# A nanobody against Brucella AcpXL

The starting design is a nanobody that sets all three CDR loops against a largely helical face of the acyl carrier protein AcpXL from Brucella suis biovar 1. All structures and binding effects described here come from computation, not measurement.

Target sequence: MSSTFDKVADIIAETSEIDRDTITPESHTIDDLGIDSLDFLDIVFAIDKAFGIKIPLEQWTQEVNEGKVPTEEYFVLKNLCAKIDELVAAKKG

Starting nanobody: QLQLVESGGGLVQAGGSMRLSCAASRNYILLSMGWHRQAPGKQRELVAKIFFGKIDYADSVKGRFTISRDNTKNTVYLQMNSLKVEDTAVYYCAAIDLAERKRYWGQGTQVTVSS

Predicted structure:
Amino acid sequence: MSSTFDKVADIIAETSEIDRDTITPESHTIDDLGIDSLDFLDIVFAIDKAFGIKIPLEQWTQEVNEGKVPTEEYFVLKNLCAKIDELVAAKKG
Amino acid sequence: QLQLVESGGGLVQAGGSMRLSCAASRNYILLSMGWHRQAPGKQRELVAKIFFGKIDYADSVKGRFTISRDNTKNTVYLQMNSLKVEDTAVYYCAAIDLAERKRYWGQGTQVTVSS
Repeated sequence: MSSTFDKVADIIAETSEIDRDTITPESHTIDDLGIDSLDFLDIVFAIDKAFGIKIPLEQWTQEVNEGKVPTEEYFVLKNLCAKIDELVAAKKG
Repeated sequence: QLQLVESGGGLVQAGGSMRLSCAASRNYILLSMGWHRQAPGKQRELVAKIFFGKIDYADSVKGRFTISRDNTKNTVYLQMNSLKVEDTAVYYCAAIDLAERKRYWGQGTQVTVSS
């Protein structure tokens, strides 16, 4: 049974041309992995589907664009995975 | 409907400078903004883009062009210095609208660099 991180890393590697071996919990999806913006949207959609959730990307983007939250809080993989786990738990409740 | 309005194009001598602007209509939440160009007989190519503060440039323009973004105005700028005849093209603003999750293009602005 795969961890949340492993599932997300597999999605990233499958959707982009990023080597799975370079993806770590500390990776920033944009700054470190260099994911293209359209691939980024495809990855978010694939995550939603794989976990049965809805990532509130409009809200996160707004908060980042307004300077209220650094991108690290949403888009470093360990933090993203924690958010995914929270969303999954909330849906099961 | 997101609309992107470019301005600032025109004719300039080689070695000169020009600044392009592109404003998005209304209060859209834009994931990224950037510039592409298409020279006659060539395919459209990326010039520069900003995605959550990450900036990428085509190798051909590094050190000469600077992209910047004003998130409060949904506006992106391209400062073009040390212009070459090879920079002659129609320049297109591009943005990804998060609400509709698609890429939008401006109508383009002609930049002509004369020798």

Numbering runs sequentially along each chain, with no antibody scheme. In CDR1, Ile29 lies against target Glu58, Thr61 and Gln62, Leu31 covers target Ser37, Phe40 and Leu41, and Ser32 hydrogen-bonds to that same serine. CDR2 gathers Phe51, Phe52 and Lys54 around target Ile30, a loop residue. From CDR3, Ile96 and Arg103 meet target Leu38, while Leu98 rests on target Leu57, Glu58 and Thr61.

Each trial makes substitutions in the parent sequence, meaning the best nanobody so far, and is judged against it.

## The CDR2 aromatics and Arg101 in CDR3

Trial 1 pairs Phe51Ala with Lys54His, and predicted binding deteriorates sharply. The Phe51 ring spans target Ile30, Asp36, Ser37 and Phe40, a surface alanine hardly reaches. His54 adds a hydrogen bond to target Asp31, but binder Ser32 loses its bond to target Ser37. The lost packing is a plausible cause, though the substitutions are not separated.

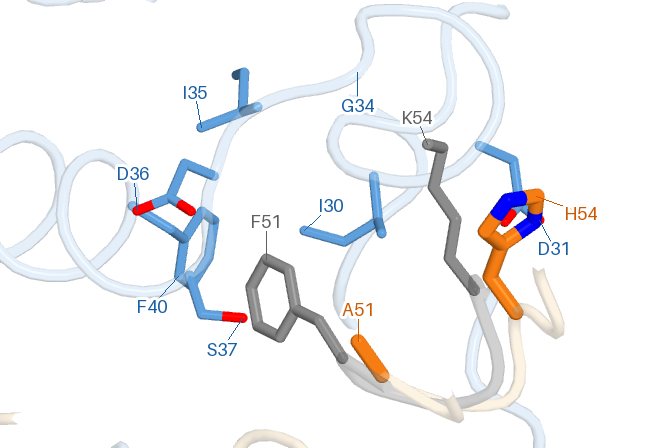
Phe51Ala and Lys54His near target Ile30, Asp31, Ser37 and Phe40, with old side chains gray, new ones orange and target residues blue. Only one of the repeated predictions is pictured each time, with dashes for its possible hydrogen bonds; the text follows the consensus of the predictions, so the two can differ.

Trial 2 makes Phe51Val alone, and modelled binding moves steeply downward. Valine only grazes target Ile30 and Ser37, and the hydrogen bond from binder Ser32 disappears again. A new salt bridge from binder Lys54 to target Asp31 does not compensate. In this parent sequence, the ring seems to help seat CDR1 as well.

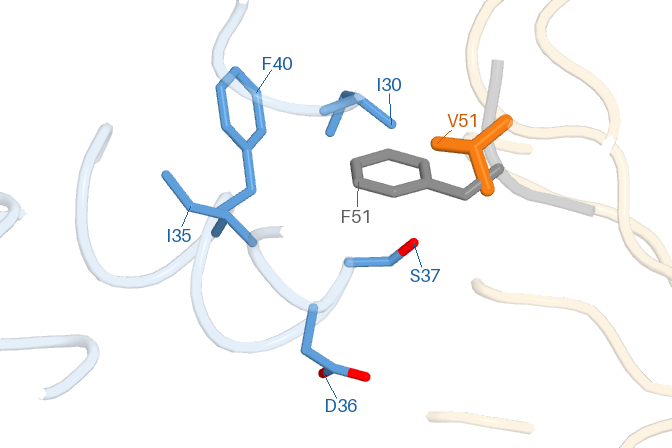
Phe51Val beside target Ile30, Asp36, Ser37 and Phe40.

In trial 3, Arg101Glu appears to compromise predicted binding severely. The arginine sits near the target's own Lys54, so reversing its charge might have relieved a repulsion, yet the variant cannot be placed reliably. One possibility is that a carboxylate here is unwelcome on a target that is acidic overall.

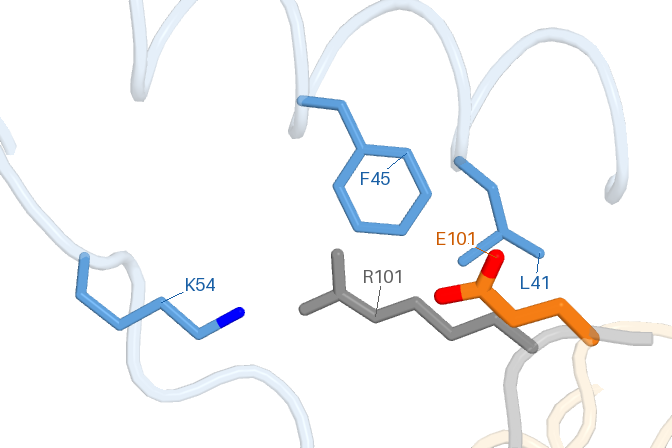
Arg101Glu with target Leu41, Phe45 and Lys54.

For trial 4, Ile29Phe with Phe51Val, the prediction is much worse binding. No dependable binding mode emerges. Since the valine is already costly alone in this background, we learn little about phenylalanine at position 29.

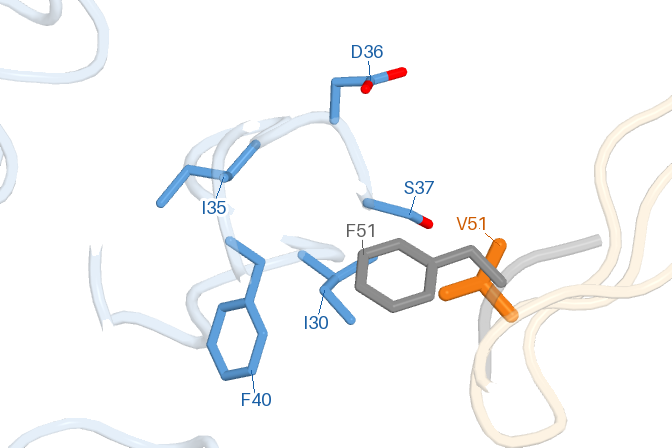
Phe51Val near target Ile30, Ser37 and Phe40.

With Phe52Trp in trial 5, computed binding deteriorates. The indole gives up target Ile30 and Thr71, reaches target Phe40, Leu57, Trp60 and Tyr74, and hydrogen-bonds to target Thr61. The contacts look richer, so they do not readily explain the loss.

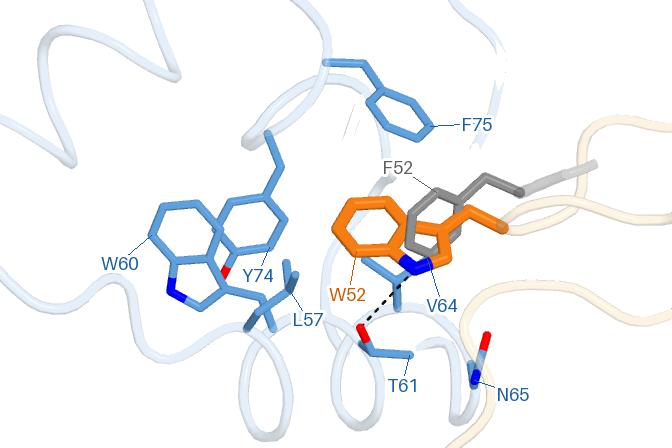
Phe52Trp among target Leu57, Trp60, Thr61, Tyr74 and Phe75.

Trial 6 combines Phe51Leu and Phe52Arg, and modelled binding falls a long way. The nanobody has no convincing placement. Putting a charge where phenylalanine meets target Ile30, Val64 and Phe75 is probably expensive, although the leucine may contribute. The starting design remains the parent sequence.

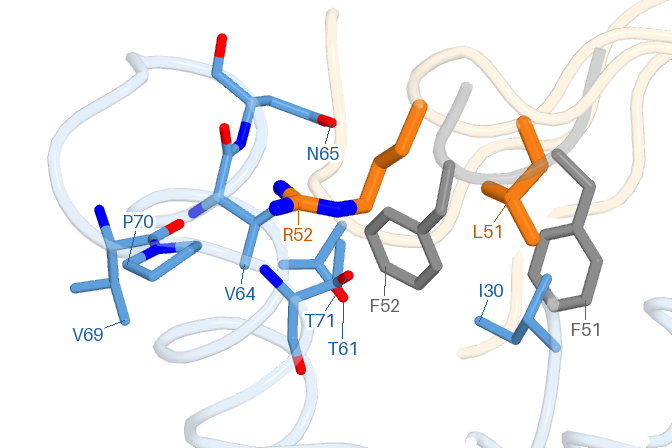
Phe51Leu and Phe52Arg, overlaid on the earlier pose, with target Ile30, Thr61, Val64 and Thr71.

## Around target Ser37 and Ile30

In trial 7, Ser32Glu with Ile96Val appears to boost predicted binding, and both enter the parent sequence. Glutamate keeps the hydrogen bond to target Ser37, and its longer side chain also lies against that residue. Valine stays on target Ser37 but releases Leu38. Elsewhere, binder Phe52 picks up target Phe40, and binder Arg101 reaches target Leu41. The interface may be settling more snugly, but neither substitution can be credited alone.

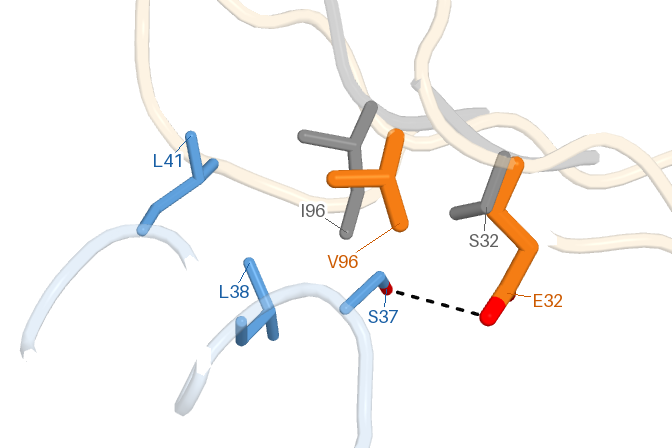
Ser32Glu and Ile96Val beside target Ser37, Leu38 and Leu41.

Trial 8 brings Phe52Leu and Lys54Ile, and better binding is expected, so both are carried forward. Leucine lets go of target Val64 but retains Ile30, Phe40, Thr61 and Phe75, and gains a backbone hydrogen bond with target Thr71. Isoleucine extends the lysine's contacts with target Ile30 and Asp31 to His28 and Thr71. Binder Arg101 also forms a salt bridge with target Asp42. Together, the two branched aliphatic side chains seem to suit this partly hydrophobic surface.

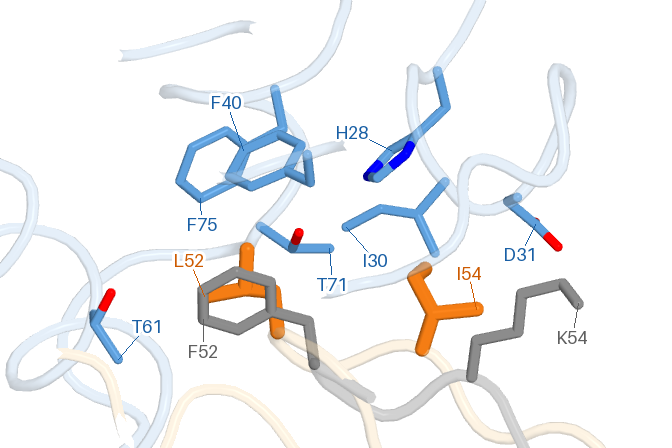
Phe52Leu and Lys54Ile with target His28, Ile30, Phe40, Thr71 and Phe75.

## The hydrophobic contacts of CDR1 and CDR2

After Leu31Phe in trial 9, predicted binding deteriorates badly. Leucine fits against target Ser37, Phe40 and Leu41, whereas the phenylalanine variant yields no trustworthy complex. Both residues are hydrophobic, which points to size or shape as the problem.

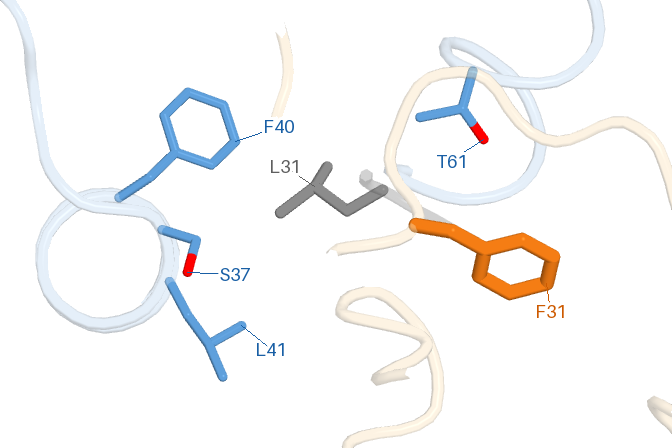
Leu31Phe against target Ser37, Phe40, Leu41 and Thr61.

Trial 10 introduces Leu52Tyr and Ile54Asn, and modelled binding drops far below that of the parent sequence. The pose is too uncertain to read contacts from. Both substitutions bring polar groups to the packing around target Ile30, and tyrosine adds bulk, so either could be responsible.

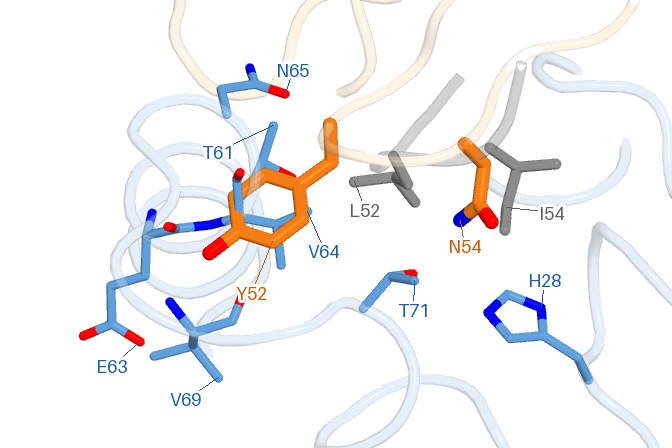
Leu52Tyr and Ile54Asn, overlaid on the earlier pose, with target His28, Thr61, Val64 and Thr71.

In trial 11, Ile29Tyr with Leu31Trp appears to weaken computed binding greatly. Again there is no reliable arrangement. Large rings may crowd CDR1 against the target helices, as the result for Leu31Phe suggests, but the tyrosine's share is unknown.

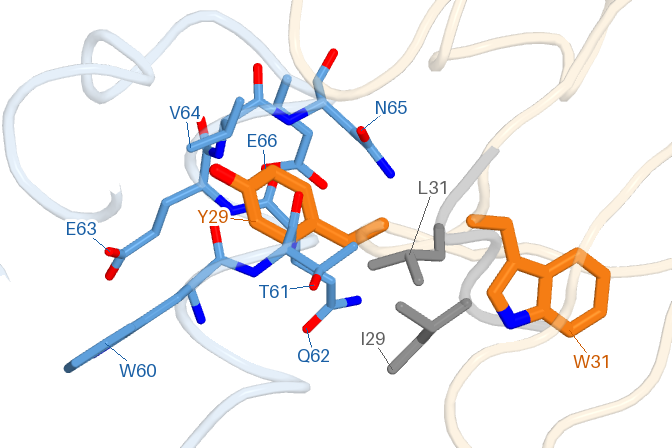
Ile29Tyr and Leu31Trp, overlaid on the earlier pose, with target Trp60, Thr61, Gln62 and Asn65.

Trial 12 returns to Phe51Val, and this time the prediction is better binding, so valine joins the parent sequence. It keeps only target Ile30, giving up Asp36, Ser37 and Phe40, which does not itself explain a gain. What differs from trial 2 is the background, now carrying Glu32, Leu52, Ile54 and Val96. The hydrogen bond from binder position 32 to target Ser37 now survives the substitution, so perhaps the remodelled neighbours make the ring dispensable.

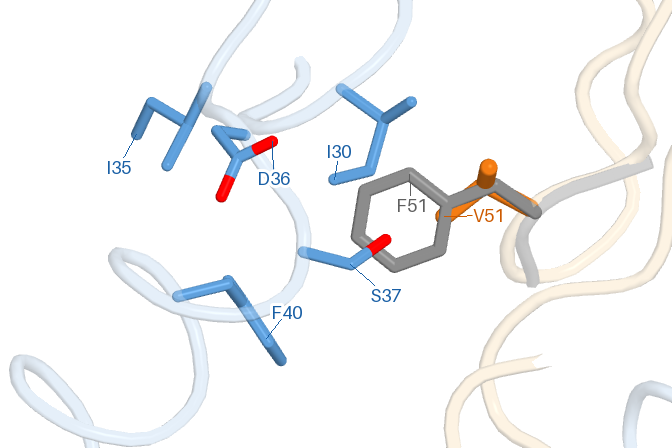
Phe51Val with target Ile30, Ile35, Asp36, Ser37 and Phe40.

## The edge of CDR2

With Gly53Arg in trial 13, predicted binding remains comparable, and the glycine stays. Where glycine only brushes target Val64, arginine lies along Val64 and Asn65 and hydrogen-bonds to the latter's backbone. Meanwhile binder Leu52 loses target Ile30, Phe40 and its bond to Thr71, so gains and losses may cancel.

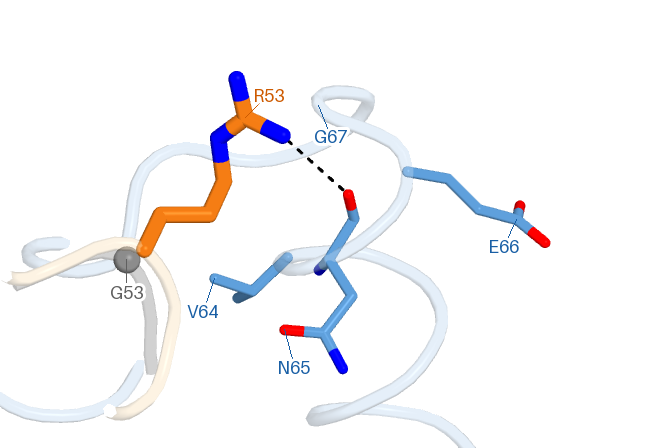
Gly53Arg beside target Val64, Asn65 and Glu66.

Trial 14 makes Ile54Val, and modelled binding moves neither up nor down to any clear extent. The shorter side chain loses target His28 but holds Ile30 and Asp31, suggesting that the histidine contact matters little. The parent sequence keeps isoleucine.

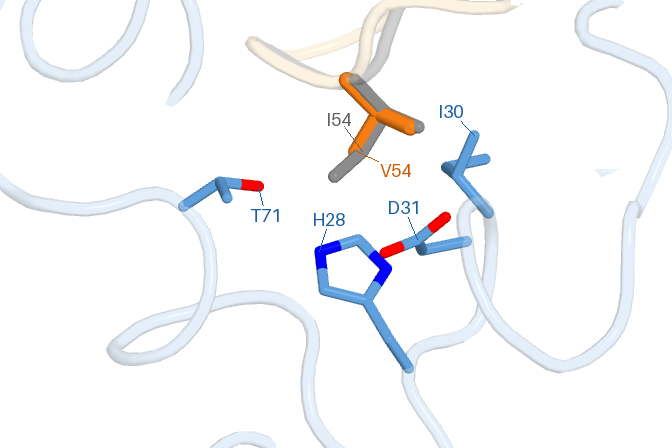
Ile54Val near target His28, Ile30, Asp31 and Thr71.

## The polar contacts at target Ser37 and Asp42

In trial 15, Glu32Leu with Arg101Tyr appears to compromise predicted binding heavily. Leucine's side chain cannot hydrogen-bond to target Ser37 and scarcely meets it. Tyrosine keeps target Leu41 and adds Phe45, but forfeits the salt bridge to Asp42. Extra nonpolar contact seems a poor exchange for these polar interactions.

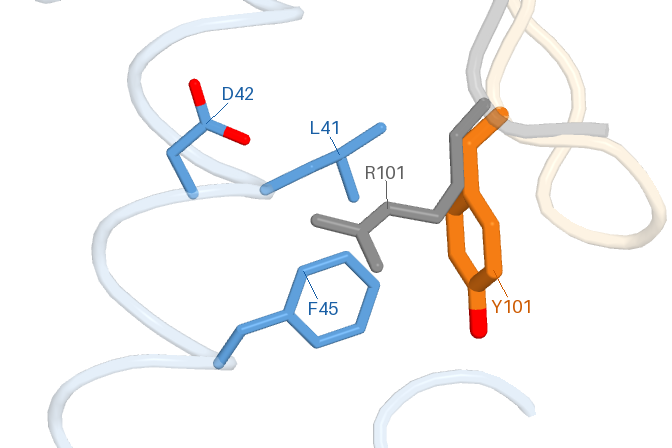
Arg101Tyr with target Leu41, Asp42 and Phe45.

For trial 16, Glu32Asn with Arg101Val, much worse binding is expected. No well-defined complex results. Asparagine is polar but shorter than glutamate, and valine cannot pair with target Asp42. Because both positions change together again, their costs cannot be separated.

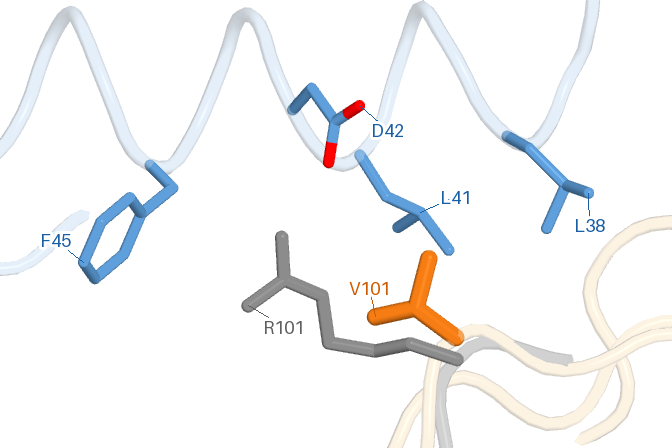
Arg101Val, overlaid on the earlier pose, with target Leu38, Leu41, Asp42 and Phe45.

## The rim of the interface

Trial 17 combines Ile29Val with Gly53Arg, and computed binding stays about the same, so neither is kept. Valine preserves the isoleucine's contacts with target Glu58, Thr61 and Gln62. Arginine repeats its earlier trade, engaging target Val64 and Asn65 while binder Leu52 loses target Ile30, Phe40 and Thr71.

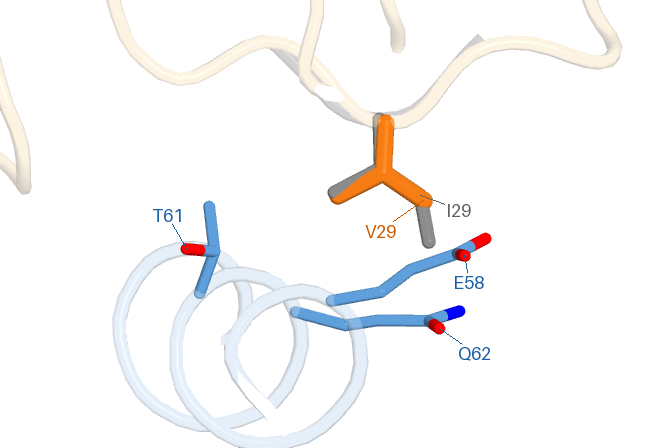
Ile29Val against target Glu58, Thr61 and Gln62.

After Ala99Lys in trial 18, modelled binding holds roughly level, and the alanine stays. Neither side chain makes lasting contact with the target, which fits a CDR3 position outside the interface.

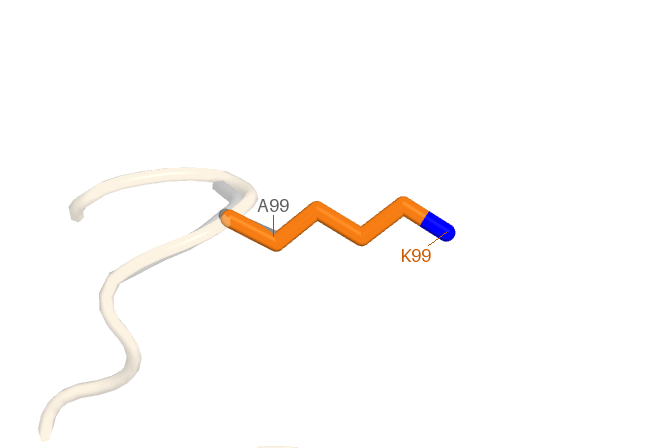
Ala99Lys, with no target residue close enough to draw.

## What AcpXL wants from a binder

The best design is the one from trial 12, carrying Ser32Glu, Phe51Val, Phe52Leu, Lys54Ile and Ile96Val. Its interface is modelled with confidence, and its predicted binding is far better than that of the start.

Final nanobody: QLQLVESGGGLVQAGGSMRLSCAASRNYILLEMGWHRQAPGKQRELVAKIVLGIIDYADSVKGRFTISRDNTKNTVYLQMNSLKVEDTAVYYCAAVDLAERKRYWGQGTQVTVSS

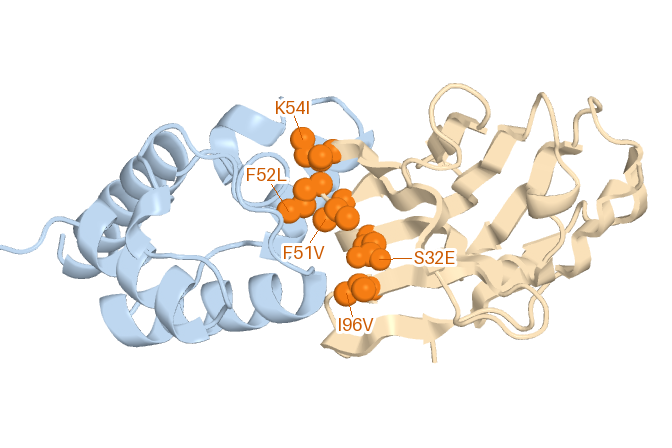
The final complex, with the target pale blue, the binder pale orange and side chains that differ from the start as orange spheres.

The predictions favor medium-sized aliphatic side chains over the target's hydrophobic patch: binder Leu31 on target Phe40 and Leu41, binder Leu52 among target Ile30, Phe40, Thr61 and Phe75, and isoleucine or valine at binder position 54 beside target Ile30. Binder Ile29 and Leu98 cover the helix around target Thr61, where valine seems tolerated at 29 and position 98 is untested. Valine at binder position 51 is favored only with the substitutions at 32, 52, 54 and 96 in place.

Alongside that packing, the predictions favor binder Glu32, introduced together with Val96, hydrogen-bonding to target Ser37, and binder Arg101 pairing with target Asp42. They disfavor replacing those polar residues together, reversing the charge at 101, or putting an aromatic ring at 31 or tryptophan at 52. Paired substitutions that bring polar or charged groups to 52 also fare poorly, while the basic side chains tried at 53 and 99 offer no clear predicted gain.